One arginine stands out on this target, a helix-turn-helix domain-containing protein from Lactobacillaceae: the starting minibinder surrounds it with two glutamates, two aromatic rings and a methionine.

Target sequence: MSKYSYEFKLMVVKEWLSGQNSLIELVKKYAINNDHAIREWRDEYLVTGSIGFKNQKTYSADFKMTVLNYLETHSQSEAARYFAVFPSTTIANWLRTYRKFGYNGLKPKPKGRQPTMGRKRIHPLTPEQQELADLKQENYQLKMKVAILEKLKALVDQRTEKNKRQ

Starting binder, 81 residues in three helices and their loops: SPRPMSPAEERRFYALAAKLRAKLESAGPDSGGLFTKEHVREFFRLLLQIIDLGDGKFSPEEMATALEIRELLRDLMASVQ

A model of the two together, with the target as the first chain:
């Protein structure tokens, strides 16, 4: 699908991250045929931290169905961003497969491994250990919520202060 | 040099920021439960629209702040089930 190497895509996205060029400027600079492609490279990087590695994820049929149901109200590009499934043509292929073979067509092809329902090897936590783990997760998420809200406020304030000075 | 936002683009920026703020405030630990993957996906969806809107128009400082929010959302996504 891609006529651009991984290294080229990563270089372009990292140049965008440097803040020197908009995506449109980079399309012109590197003569990229499709604005849509460069935006998809950026979005994949922003969401996953990588671009188009050969190391492909195996997705469950249930997850694929969840993604396909989302297409009832959203585009394939929107679904790719929302579910972190890149490139967006992966979703198009799932839809085509589903239309042709139904749910069973979405099942992952065997790779010599069975889904392992028993892979959770857990030592039962005491009630006290479980409570501590739950409190740690709650505390972490609260700290993250506050940090994100503070940065969002900072972004809004930066925009408002710039407009005030004009 | 960043291009100015039009009045319509300014209104959209503030609307997206307000919507993201509201969704963050209405969910999570102090609002009756932990964040879910669906919550964080929606936060990303709104942030990506803000970044799209700001491309070529945000100052370097504004874009850096948006990208810091993106790093926090990635860390949060890694922590949710």
């Amino acid at each position: 699908m891609s006529k651009y190497s991984y290294e080229f895509k990563l270089m372009v996205v990292k140049e965008w991250l440097s803040g020197q060029n908009s995506l449109i400027e980079l399309v012109k600079k590197y003569a990229i045929n499709n604005d849509h492609a460069i935006r998809e490279w950026r979005d994949e990087y922003l969401v996953t931290g990588s671009i188009g590695f050969k190391n492909q994820k195996t997705y469950s049929a249930d997850f694929k169905m969840t993604v396909l149901n989302y297409l009832e109200t959203h585009s394939q590009s929107e679904a790719a961003r929302y579910f972190a499934v890149f490139p967006s043509t992966t979703i198009a292929n799932w839809l085509r497969t589903y239309r042709k073979f139904g749910y069973n067509g979405l099942k992952p092809k065997p790779k010599g491994r069975q889904p392992t329902m028993g892979r959770k090897r857990i030592h039962p936590l005491t009630p006290e250990q479980q409570e501590l783990a739950d409190l740690k997760q709650e505390n972490y998420q609260l700290k993250m919520k506050v940090a994100i809200l503070e940065k969002l406020k900072a972004l809004v304030d930066q925009r408002t202060e710039k407009n005030k000075r004009q | 040099s960043p291009r100015p936002m039009s009045p319509a683009e300014e209104r959209r920026f503030y609307a997206l920021a307000a919507k993201l703020r509201a969704k963050l405030e209405s969910a999570g630990p102090d609002s009756g439960g932990l964040f879910t993957k669906e919550h964080v996906r929606e936060f990303f969806r709104l942030l990506l629209q803000i970044i799209d809107l700001g491309d070529g128009k945000f100052s370097p400082e504004e874009m850096a702040t948006a990208l810091e929010i993106r790093e926090l959302l990635r860390d949060l996504m890694a922590s949710v089930q």

All structures and binding changes here are computed, not measured. Each candidate edits the reference, meaning the best binder so far, beginning with the starting design.

## Candidate 1

Problem: How does D75->P/M77->R look for binding?

Solution: Promising: predicted binding improves, and this becomes the reference. In helix 3, proline only grazes target Y140 and M144, as aspartate did, and neither residue at 77 has a steady partner here. Binder T65 and L73 gain packing against target A154 and I148, respectively. Removing a charge beside nonpolar side chains may help, but neither edit can be credited alone.

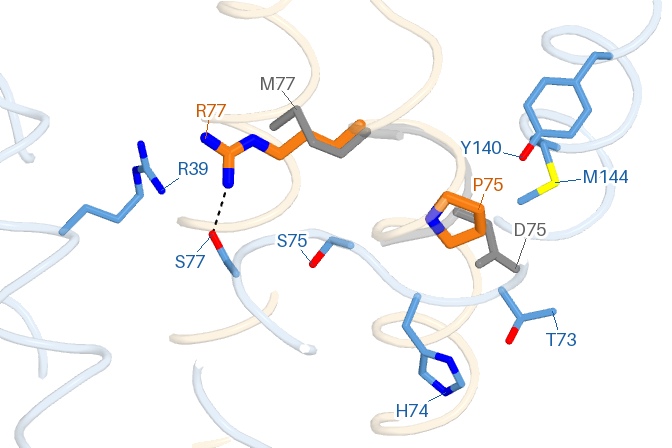
D75->P/M77->R, with old side chains gray, new ones orange, and target residues, including Y140 and M144, blue. The close-ups each come from a single predicted structure, whose polar contacts are dashed; some don't hold up in repeat predictions, and the text doesn't count them.

## Candidate 2

Problem: Does the E71->Y variant hold on to the target more tightly?

Solution: Seemingly not; its modelled grip stays similar, and the reference stands. Neither glutamate nor tyrosine makes lasting contact from this helix 3 position, so the ring probably has nothing to settle against.

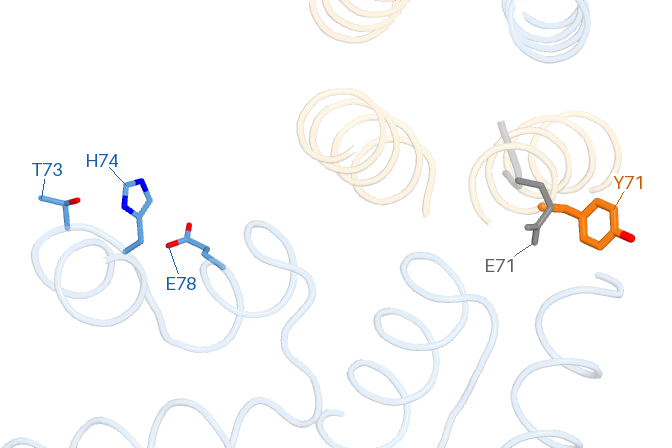
E71->Y, shown with target T73, H74 and E78.

## Candidate 3

Problem: Judge the D52->S/E71->P variant: does binding to the target drop?

Solution: Yes, predicted binding drops sharply, and both edits are discarded. The binder adopts a different pose. In helix 2, D52 has no steady partner in this comparison, while serine brushes target R81 and Y82. Position 71 stays out of contact. Proline may distort helix 3 where tyrosine is tolerated, although losing the aspartate could also matter.

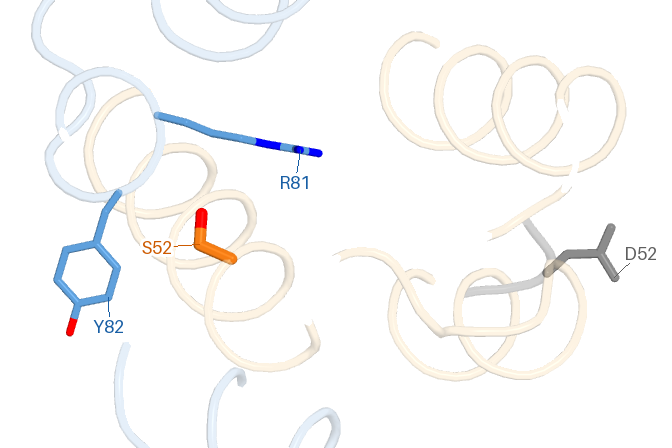
D52->S, shown with target R81 and Y82.

## Candidate 4

Problem: How does E62->D look for binding?

Solution: Unremarkable, with computed binding about the same and the reference unchanged. The shorter acid in helix 3 still packs against target L155 and R159 and keeps the R159 salt bridge. It adds a hydrogen bond to target Q158 and a salt bridge to K162. However, binder M5 and Y14 lose their packing against R159, so gains and losses may cancel.

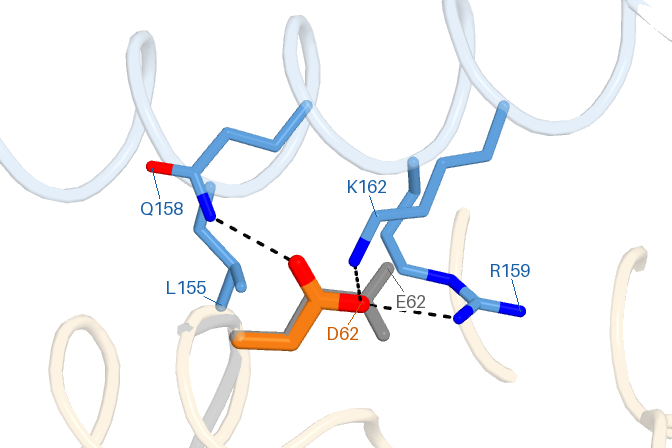
E62->D, shown with target L155, Q158, R159 and K162.

## Candidate 5

Problem: Does the I50->E variant hold on to the target more tightly?

Solution: Seemingly not; its predicted grip loosens greatly, and the edit is rejected. Isoleucine in helix 2 only skims target L155, yet with glutamate the binder cannot be placed reliably. Possibly I50 supports the binder's own hydrophobic core, where burying a charge would be costly.

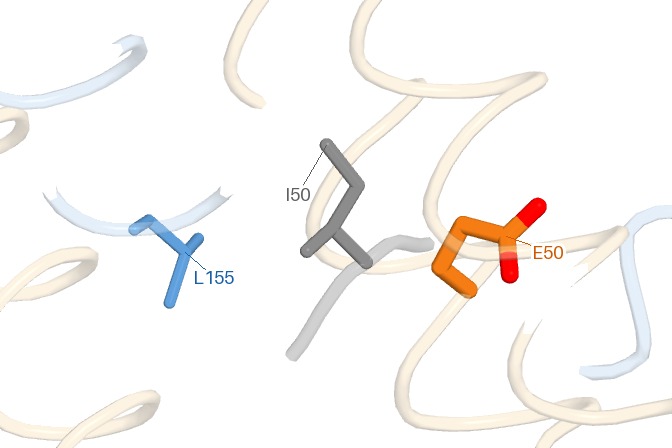
I50->E, overlaid on the reference pose with target L155.

## Candidate 6

Problem: Judge the L48->E/L76->S variant: does binding to the target drop?

Solution: Yes, it is predicted to drop, so the reference stays. Binder L76, in helix 3, rests against target Q141 and M144. In the variant the pose shifts, and serine instead meets target R39 and hydrogen-bonds to D43. Position 48, in helix 2, has no steady contact here with either side chain. Losing the nonpolar packing at 76 is a plausible cause, though the edits are not tested separately.

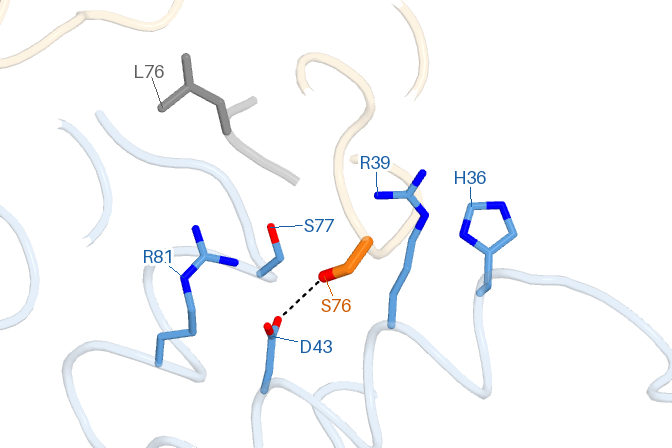
L76->S, shown with target residues including R39 and D43.

## Candidate 7

Problem: How does R41->I look for binding?

Solution: Unremarkable: expected binding is essentially unchanged, and the edit is not kept. Although this helix 2 arginine lies against target Y82 and F83 in the starting model, neither side chain holds a contact in this comparison, suggesting a dispensable interaction.

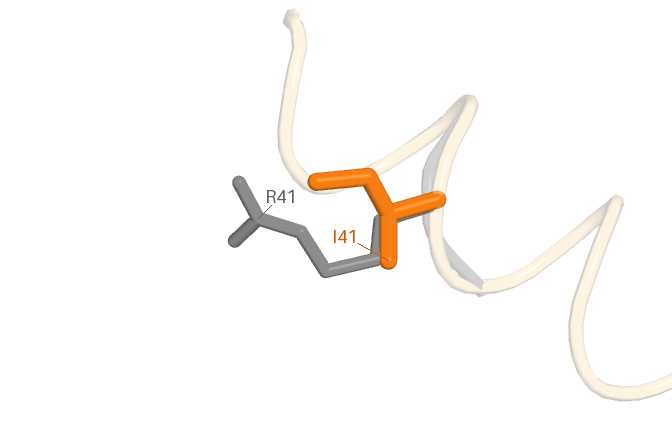
R41->I, with no target residue near enough to draw.

## Candidate 8

Problem: Does the Y14->W/L48->D variant hold on to the target more tightly?

Solution: Seemingly not; its computed grip stays similar, and neither edit is retained. In helix 1, tryptophan covers target V156 and R159 as tyrosine did, and replaces the hydrogen bond to T160 with packing. Binder F13 loses contact with target V156, perhaps offsetting the larger ring. Position 48 again has no steady partner.

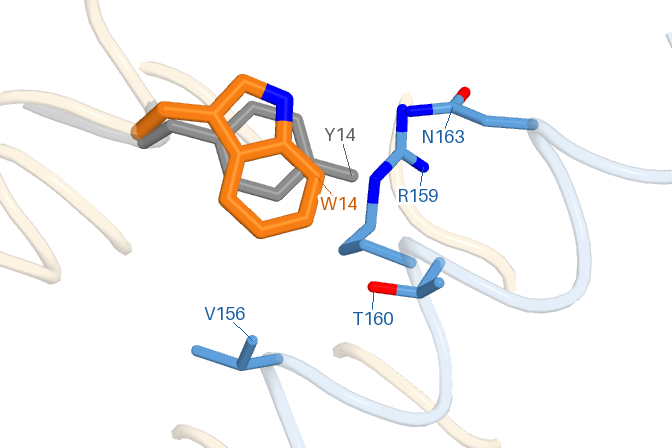
Y14->W, shown with target V156, R159, T160 and N163.

## Candidate 9

Problem: Judge the S31->N variant: does binding to the target drop?

Solution: No, predicted binding climbs, making this the reference. Both serine and asparagine sit in the loop after helix 1, just within reach of target K145. The contacts do not explain the gain; asparagine might favor a suitable loop shape.

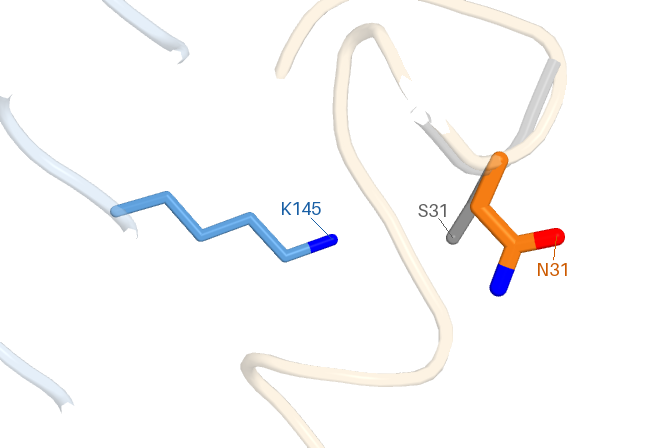
S31->N, shown with target K145.

## Candidate 10

Problem: How does R70->A look for binding?

Solution: Promising: modelled binding improves, and the edit joins the reference. The helix 3 arginine hydrogen-bonds to the backbone of target Y45 and L46 and leans on L46, which alanine hardly reaches. Binder R74 now bonds to the Y45 backbone, while binder D55 and M63 gain packing against target L23 and L17, respectively. The smaller residue may let its neighbors settle better, outweighing the lost links from binder D52 to target R39 and binder L67 to target W16.

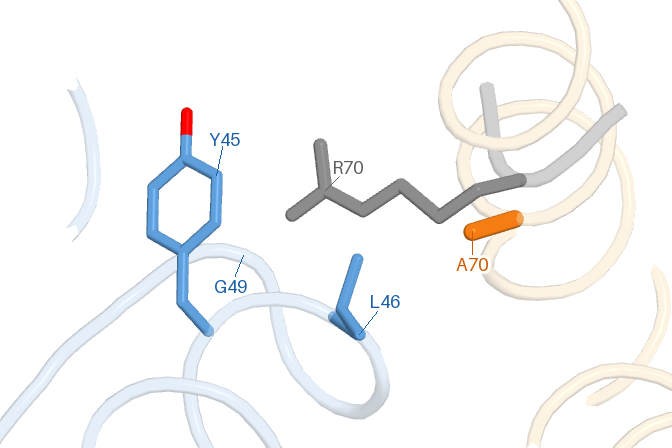
R70->A, shown with target Y45, L46 and G49.

## Candidate 11

Problem: Does the P29->A variant hold on to the target more tightly?

Solution: Seemingly not; its predicted grip is much the same, and proline stays. This loop proline nestles against target E138, Q141 and L142, whereas alanine makes no stable contact. Binder A27 and D30 also lose contacts with target K145. These losses do not account for the even result.

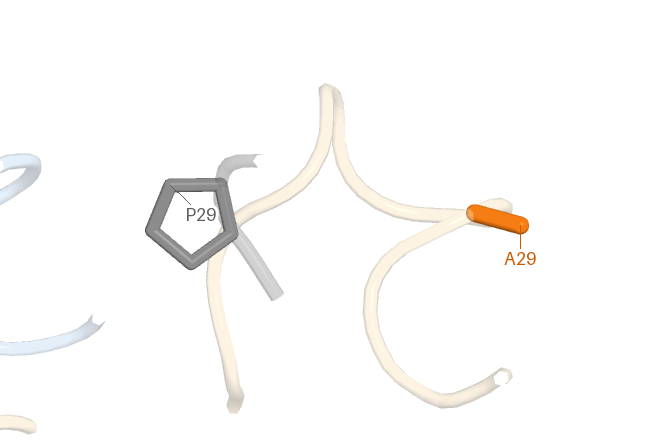
P29->A, with no target residue close enough to show.

## Candidate 12

Problem: Judge the F44->M variant: does binding to the target drop?

Solution: No, computed binding holds steady, and the reference remains. Both side chains reach from helix 2 to target V47, suggesting that this contact needs no aromatic ring. Binder R77 trades its contacts with V47 for a hydrogen bond to the backbone of target F83.

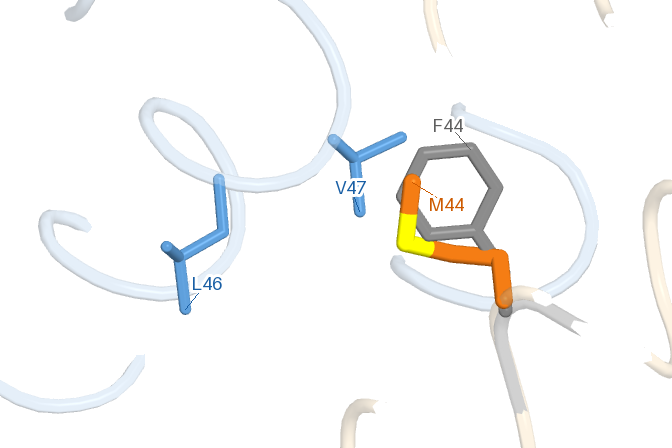
F44->M, shown with target L46 and V47.

## Candidate 13

Problem: How does F35->Q/I69->M look for binding?

Solution: Unremarkable, with predicted binding about level; neither edit carries forward. Glutamine preserves the loop's packing against target Q141 and K145, along with a hydrogen bond to Q141 that comes from the binder's backbone. In helix 3, methionine meets target K151 and L152 as isoleucine did. These retained contacts may explain the tolerance, despite some losses at binder E25 and P29.

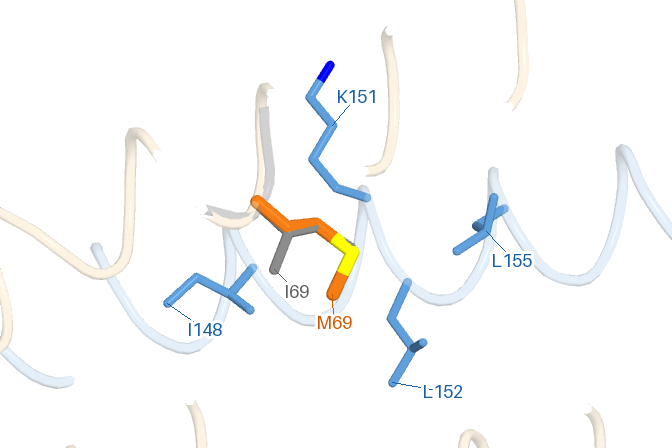
I69->M, shown with target I148, K151, L152 and L155.

## Candidate 14

Problem: Does the R21->A/I51->L variant hold on to the target more tightly?

Solution: Seemingly not; its expected grip stays similar, leaving the reference in place. Position 21, in helix 1, only brushes target L149 and L152 either way. In helix 2, leucine reproduces isoleucine's packing against target W16 and L46, probably because the two share size and nonpolar character.

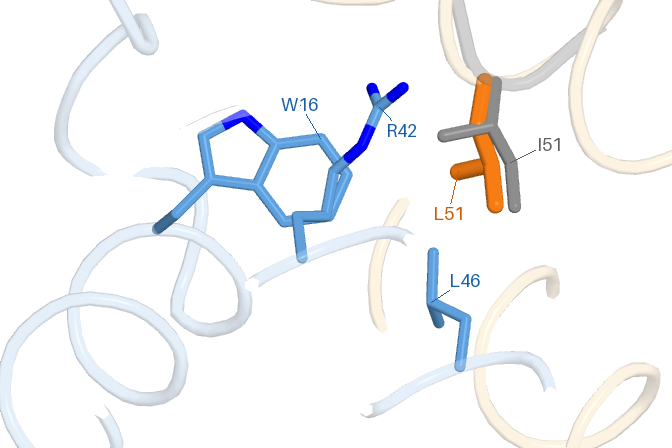
I51->L, shown with target W16, R42 and L46.

## Candidate 15

Problem: Judge the R21->T variant: does binding to the target drop?

Solution: No, modelled binding holds steady, and the edit is left out. Threonine, like arginine, makes only glancing contact with target L149 and L152, so this position seems to contribute little. Binder M63 picks up target G19 without evident benefit.

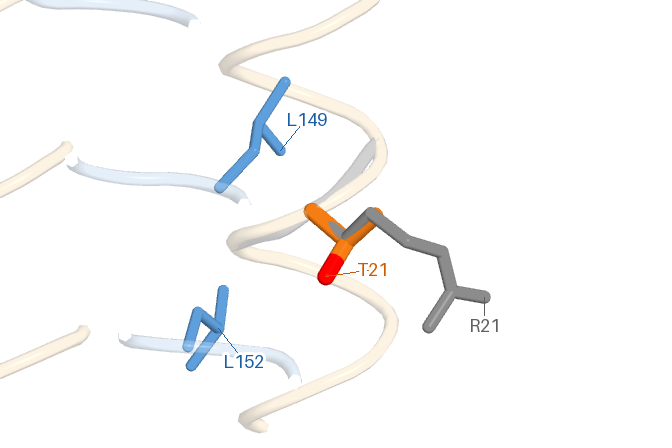
R21->T, shown with target L149 and L152.

## What this target wants

The best design is candidate 10, carrying S31->N/R70->A/D75->P/M77->R. It is predicted to bind far better than the start, with a confidently modelled interface.

Final sequence: SPRPMSPAEERRFYALAAKLRAKLESAGPDNGGLFTKEHVREFFRLLLQIIDLGDGKFSPEEMATALEIAELLRPLRASVQ

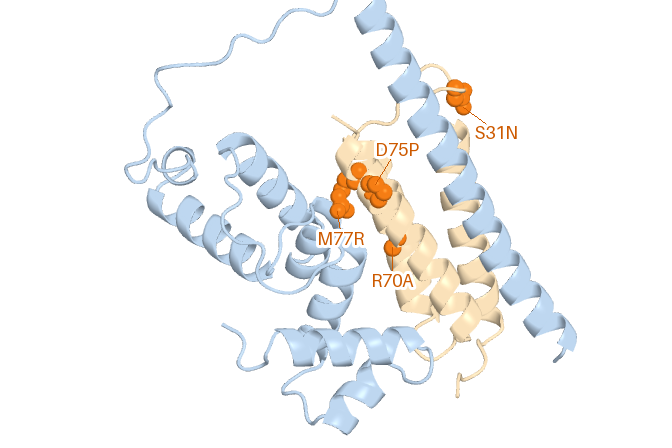
The final complex, with the target pale blue, the binder pale orange, and side chains that differ from the start as orange spheres.

The predictions favor a binder that covers two target surfaces. Along the helix from target Q137 to N163, binder F13, Y14, L20, L24, I69, L72, L73 and L76 supply nonpolar or aromatic packing. Acids at binder 10 and 62 pair with target R159, and binder E68 pairs with target K151. The loop after helix 1 offers backbone hydrogen bonds to target Q141 and K145.

On the second surface, target W16, L17, L46 and V47 are met by hydrophobic side chains at binder 44, 51, 63 and 67. Similar replacements are tolerated at 44 and 51. Alanine is favored over arginine at binder 70, with binder R74 bonding to the target backbone.

The predictions also favor asparagine at binder 31 and the pairing of proline at 75 with arginine at 77. They argue against glutamate at binder 50 and against the pairs D52->S/E71->P and L48->E/L76->S, which suggests keeping the binder's core nonpolar, the middle of helix 3 free of proline, and position 76 hydrophobic.